# An antibody Fv against a clostridial HEPN domain

A lone tryptophan marks this site, sitting in a helix just past a short loop, with glutamates nearby. The target is a HEPN domain-containing protein from Clostridia.

Target sequence: MDNLEVFKYRKDALFELIKEAFIEATKAHELLFKEPNGKQNEIIAALYLNKAISLMSAARSLYLSNYEILMRQEIENIFHTFNVFESEFLSNISTGHSHQWTDLEFLKFKESVETFIV

Starting antibody Fv: VH: QVHLVQSGAEVKEPGSSVTVSCKASGGSLRYHPVSWVRQAPGQGLEWMGGIIPLSGRATSAQRFQGRVTFTADESTTTVYMDLSSLRSDDTAVYYCAREIYYSGGRLYSDDEDDFESWGQGTLVTVSS VL: EIVMTQSPATLSLSSGERATLSCRASRSVGSNLAWYQQKPGQAPRLLIYDASGRATGFSARFAGSGSGTEFTLTISSLQSEDSAIYYCQQENRNHSITFGQGTKVEIK

Residues are numbered sequentially along each chain, not by an antibody scheme. All structures and binding effects here are model predictions, and experiments might disagree. Each mutant is built on and compared with the running best, initially the starting Fv.

## The tryptophan and the loop before it

Is predicted binding impaired by heavy-chain P33->A (CDR-H1) with Y101->D (CDR-H3)?

Result: No, it is roughly preserved, and the running best stays. A33 still meets target Q100 and W101 but loses L104. D101 gives up the tyrosine's hydrogen bonds to target E88 and E105 and puts a like charge near E88. New bonds, from D101 to target H97 and from light-chain N32 to the target loop's backbone, may compensate.

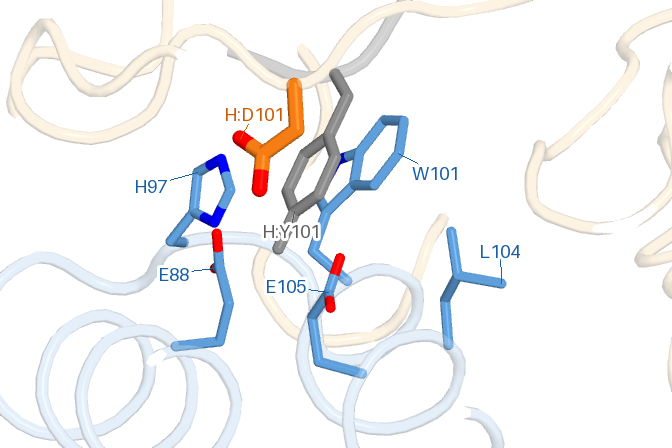
Heavy-chain Y101->D near target E88, H97, W101 and E105, with the old side chain gray, the new one orange and target residues blue. Only one of the repeated predictions is pictured each time, with dashes for its possible hydrogen bonds; some don't hold up in repeat predictions, and the text doesn't count them.

Heavy-chain S55->I (CDR-H2) with light-chain R93->G (CDR-L3): keep or toss, going by predicted binding?

Result: Toss; it worsens greatly, and no reliable complex emerges. S55 lies against target L107. R93 forms a salt bridge with target E42 and hydrogen-bonds to N92 and the H99 backbone. Losing the arginine's reach and charge is a plausible cause, though the mutations are not separated.

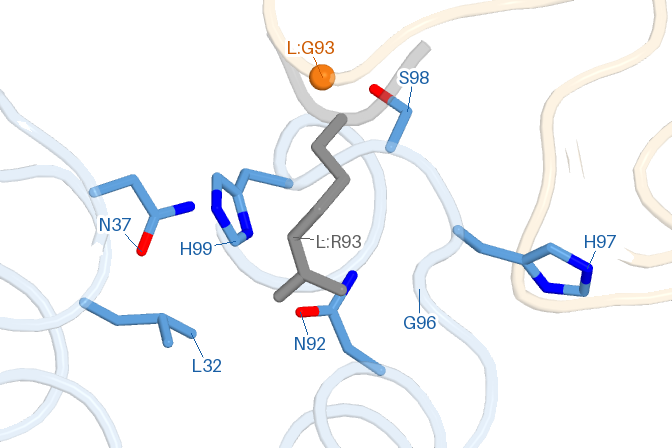
Light-chain R93->G, laid onto the earlier pose, near target N92, G96 and H99.

What is the expected affinity change for heavy-chain Y31->P (CDR-H1) with Y101->F?

Result: A large decrease, with no dependable pose. Proline removes the ring that rests against target K108 and E111 and the hydrogen bond to E111. Phenylalanine lacks the hydroxyl for bonding to target E88 and E105, but the earlier aspartate mutant tolerates losing those bonds, so suspicion leans toward position 31.

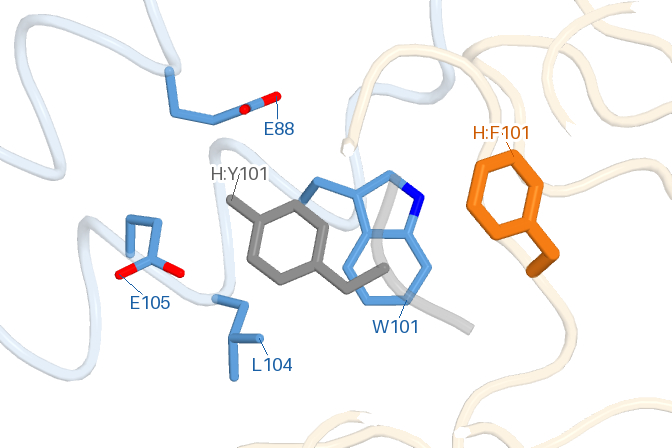
Heavy-chain Y101->F, laid onto the earlier pose, near target E88, W101 and E105.

What is the likely effect of light-chain R93->Y alone?

Result: Likely a large loss in binding, and the placement becomes uncertain. Tyrosine is bulky and polar but cannot form the salt bridge with target E42. With glycine also faring badly, this position appears to need arginine's long, charged side chain.

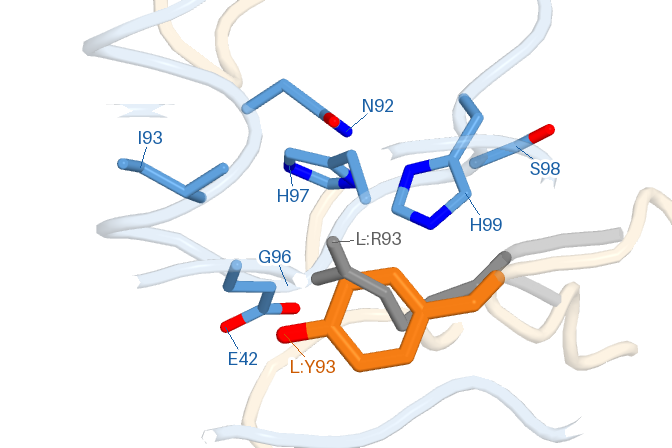
Light-chain R93->Y near target E42, N92, G96 and H99.

## Q100 and the helix beyond it

Is predicted binding impaired by heavy-chain E99->G (CDR-H3) with light-chain N94->Y (CDR-L3)?

Result: Yes, impaired. Glycine abandons E99's hydrogen bond to target Q100 and its contact with W101, while heavy-chain Y101 loses hold of target E88 and W101. Y94 meets target E35 and H99, where asparagine only grazes H99. That gain at the rim apparently cannot offset the central losses.

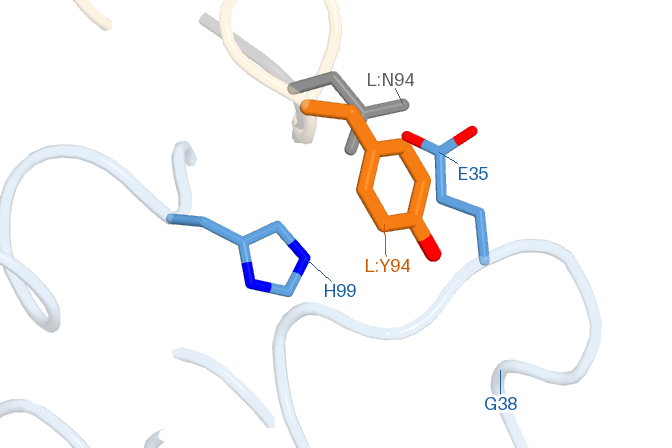
Light-chain N94->Y near target E35, G38 and H99.

Heavy-chain I52->K (CDR-H2): keep or toss, going by predicted binding?

Result: Toss; it worsens sharply, leaving no trustworthy pose. I52 sits against target Q100, close to L104 and L107. A charged lysine probably suits this partly hydrophobic patch poorly, even with target D103 nearby.

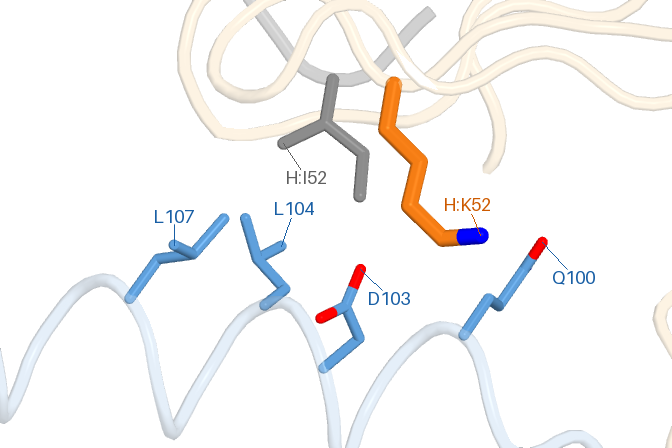
Heavy-chain I52->K near target Q100, D103, L104 and L107.

What is the expected affinity change for heavy-chain R30->Y (CDR-H1) with S55->V?

Result: A large decrease, without a reliable complex. Tyrosine cannot keep R30's salt bridge to target E111, and valine puts a branched side chain where serine meets target L107. Both branched replacements at 55 occur in poor mutants, but neither is tested alone.

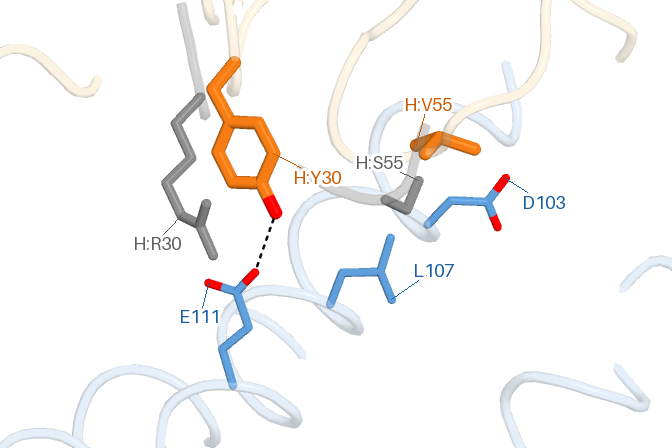
Heavy-chain S55->V and R30->Y near target D103, L107 and E111.

What is the likely effect of heavy-chain R30->H with L107->G (CDR-H3)?

Result: Likely a loss in binding. H30 trades the salt bridge with target E111 for a hydrogen bond, probably a weaker link. Heavy-chain position 107 makes no lasting target contact either way, although glycine could loosen CDR-H3.

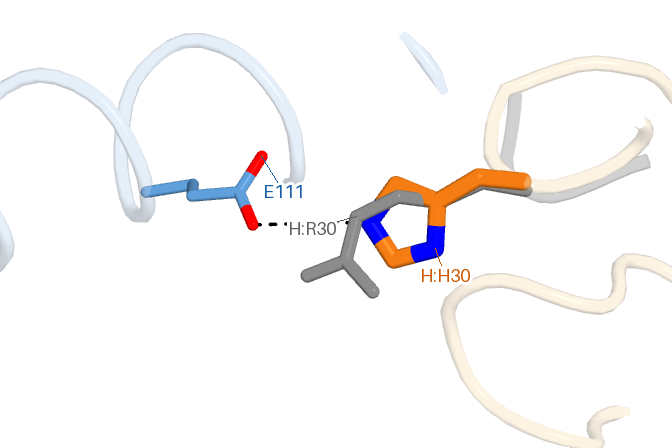
Heavy-chain R30->H beside target E111.

## The acidic flanks and the loop between them

Is predicted binding impaired by heavy-chain S103->R (CDR-H3) with light-chain E91->S (CDR-L3)?

Result: Yes, severely, and the pose is uncertain. Originally S103 hydrogen-bonds to target E88 and E91 to target S98. Arginine may crowd the first site, or serine may fall short of the second.

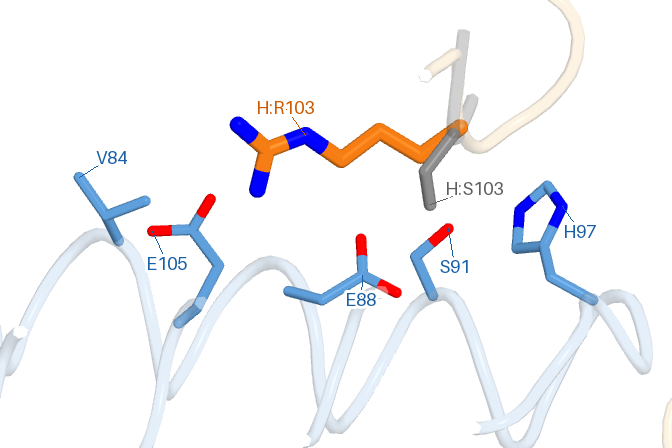
Heavy-chain S103->R near target E88, S91, H97 and E105.

Heavy-chain Y31->D: keep or toss, going by predicted binding?

Result: Toss; it worsens greatly. Aspartate still touches target K108 but loses E111, and heavy-chain P33 and E99 slip off target L104 and W101, respectively. New light-chain bonds to target Q100 do not rescue it. As with proline, the missing ring and hydroxyl probably matter, and here a negative charge also lands near E111.

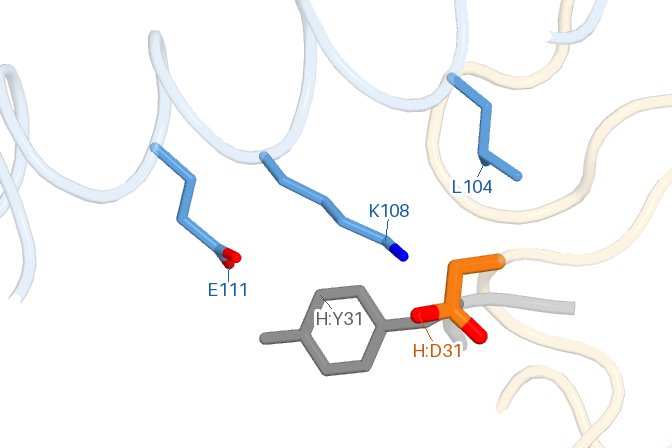
Heavy-chain Y31->D near target L104, K108 and E111.

What is the expected affinity change for light-chain N32->T (CDR-L1) with H95->T (CDR-L3)?

Result: A large decrease, with no convincing pose. N32 only brushes target H97, whereas H95 rests against and hydrogen-bonds to target Q100. The shorter threonine may not reach Q100, but either mutation could contribute.

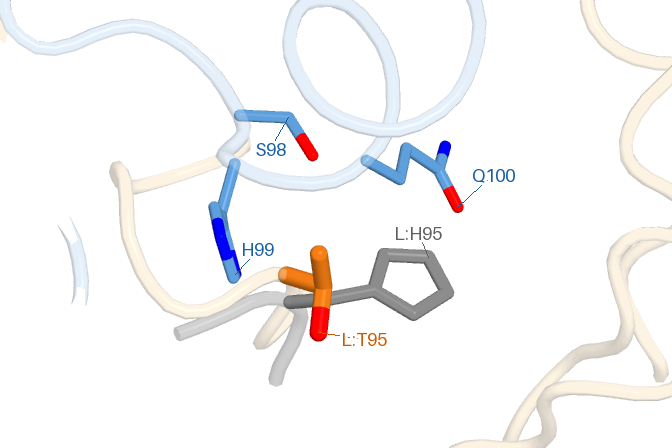
Light-chain H95->T near target S98, H99 and Q100.

What is the likely effect of heavy-chain G104->L with L107->V, both in CDR-H3?

Result: Likely no real change in binding, so neither is carried forward. Unlike the glycine, leucine reaches target S87 and E88, adding a backbone hydrogen bond to E88. V107 stays off the target, and light-chain R93 loses its bond to the target N92 backbone. Gains and losses may cancel.

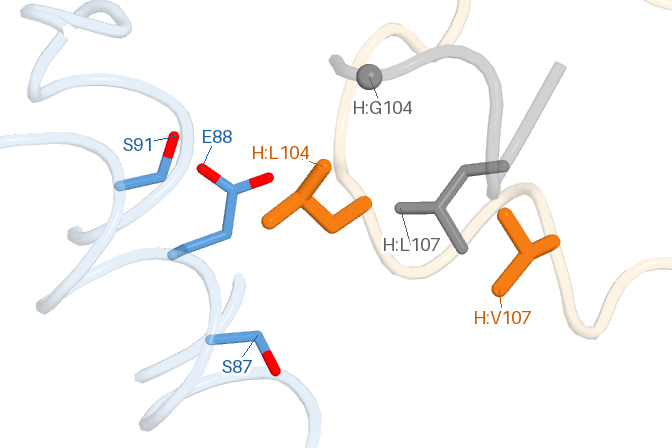
Heavy-chain G104->L and L107->V near target S87, E88 and S91, with the old binder laid onto the new pose.

## The rim and center of the site

Is predicted binding impaired by heavy-chain R57->H (CDR-H2) with light-chain N92->S (CDR-L3)?

Result: Not at all; it is enhanced, and this mutant becomes the running best. H57 gives up the salt bridge to target D103, and S92, like the asparagine, only skims the target loop. These contacts do not explain the gain. Subtle repositioning might, since light-chain N32 now bonds to the target G96 backbone and light-chain H95 meets target H99.

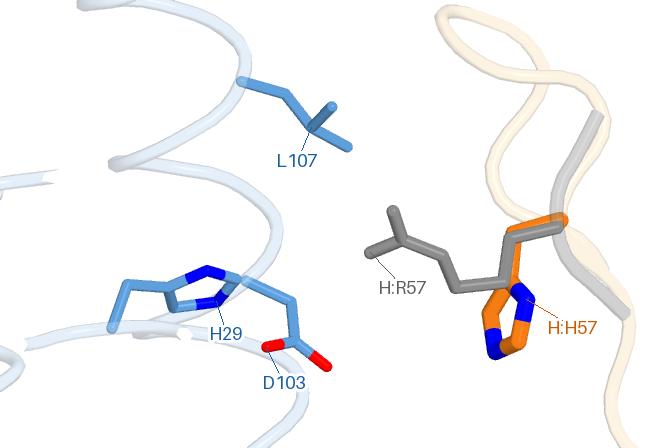
Heavy-chain R57->H near target H29, D103 and L107.

Light-chain G30->Y (CDR-L1) with E91->D: keep or toss, going by predicted binding?

Result: Keep; it improves, giving a new running best. Y30 covers target T95 and G96, which glycine leaves untouched. The shorter D91 retains the hydrogen bond to target S98 and adds one to Q100. Light-chain R93 gains a backbone bond to target G96, although light-chain H95 leaves target H99. Either mutation, or both, may be responsible.

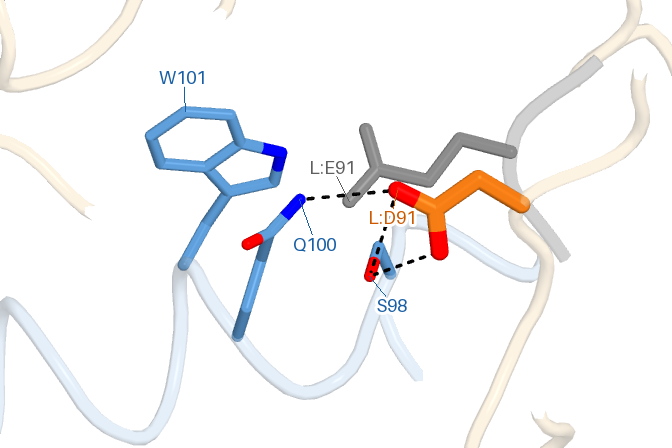
Light-chain E91->D near target S98, Q100 and W101.

What is the expected affinity change for heavy-chain S103->R alone?

Result: A large decrease. The serine now only grazes target E88, while arginine forms a salt bridge with it, bonds to S91 and touches H97. However, heavy-chain P33 loses target L104, heavy-chain Y101 its bond to target E105, and light-chain R93 its bond to the target N92 backbone. The bulky arginine seems to displace its neighbors, which also fits its earlier showing.

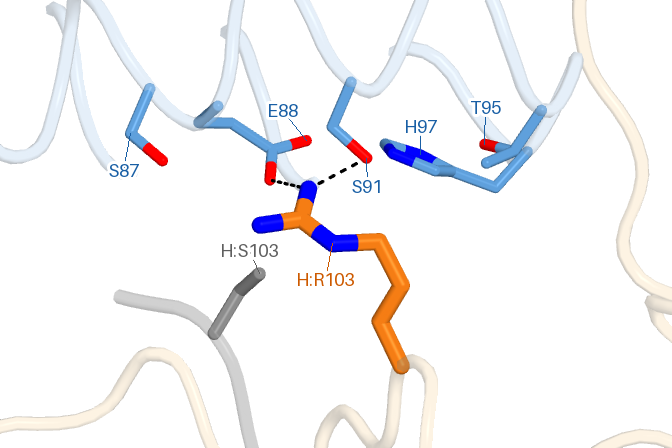
Heavy-chain S103->R near target E88, S91 and H97, with the old binder laid onto the new pose.

What is the likely effect of heavy-chain Y31->N with light-chain Y30->K?

Result: Likely a large loss in binding. N31 keeps target K108 but loses E111, as aspartate does, suggesting that charge repulsion is not the whole problem at this position. K30 bonds to the target S94 backbone and still touches T95, but uncovers G96. The cost cannot be divided between the two tyrosines.

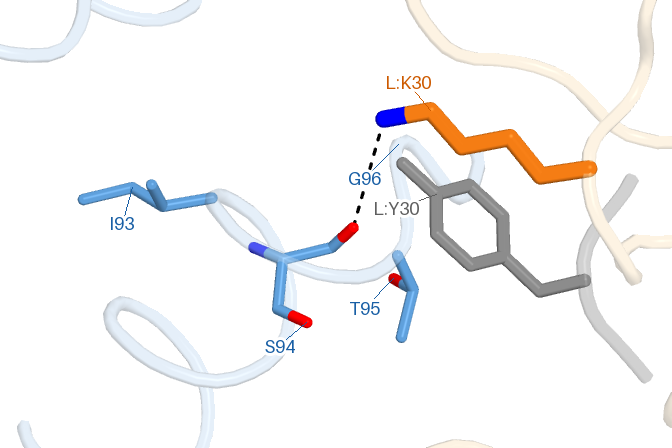
Light-chain Y30->K near target S94, T95 and G96.

Is predicted binding impaired by heavy-chain P33->I?

Result: No, it is enhanced, and the mutation is kept. Isoleucine retains target Q100 and W101 but loses L104. Heavy-chain Y102 and S103 now meet target W101 as heavy-chain E99 leaves it, and heavy-chain Y101 trades target E88 for a bond to K108. Alanine touches the same target residues without a gain in its paired mutant, so the larger side chain may help by resettling CDR-H3 around the tryptophan.

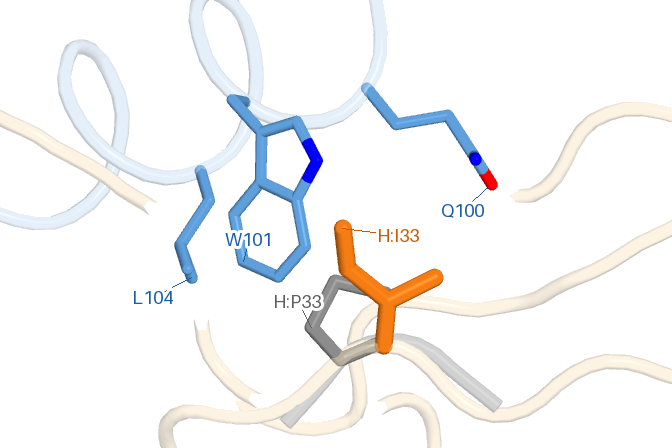
Heavy-chain P33->I near target Q100, W101 and L104.

## What the target asks of a binder

The best design carries heavy-chain P33->I and R57->H with light-chain G30->Y, E91->D and N92->S. It is predicted to bind far better than the start, with a confidently modelled interface.

Final sequence: VH: QVHLVQSGAEVKEPGSSVTVSCKASGGSLRYHIVSWVRQAPGQGLEWMGGIIPLSGHATSAQRFQGRVTFTADESTTTVYMDLSSLRSDDTAVYYCAREIYYSGGRLYSDDEDDFESWGQGTLVTVSS VL: EIVMTQSPATLSLSSGERATLSCRASRSVYSNLAWYQQKPGQAPRLLIYDASGRATGFSARFAGSGSGTEFTLTISSLQSEDSAIYYCQQDSRNHSITFGQGTKVEIK

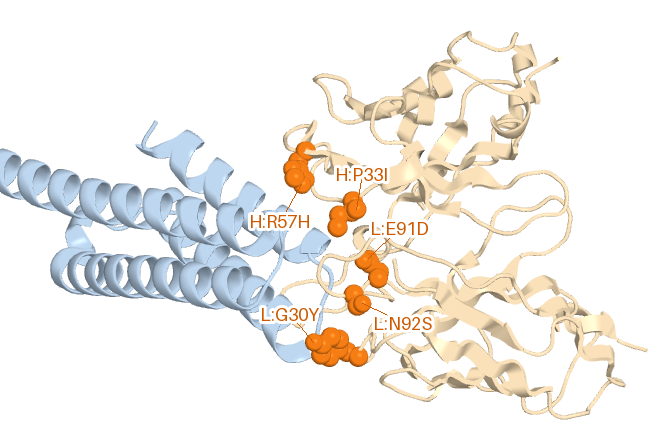
The final complex, with the target pale blue, the binder pale orange and side chains that differ from the start as orange spheres.

At the center, the predictions favor hydrophobic and aromatic cover for target W101, from heavy-chain I33, Y101 and Y102. Target Q100 takes hydrogen bonds from heavy-chain E99 and light-chain D91. Along the helix, they favor nonpolar heavy-chain I52 and L54 against the target's leucines, with heavy-chain Y31 and R30 holding target E111. Heavy-chain H57 bonds to target D103 in the final model, so a salt bridge there seems optional.

Around the target loop, they favor light-chain R93, reaching target E42 and N92. The better designs also have light-chain Y30 over target T95 and G96, though its benefit is never isolated.

They disfavor replacing heavy-chain Y31 or light-chain R93, putting lysine at heavy-chain 52, and swapping the small heavy-chain S103 for arginine, even when that adds a salt bridge.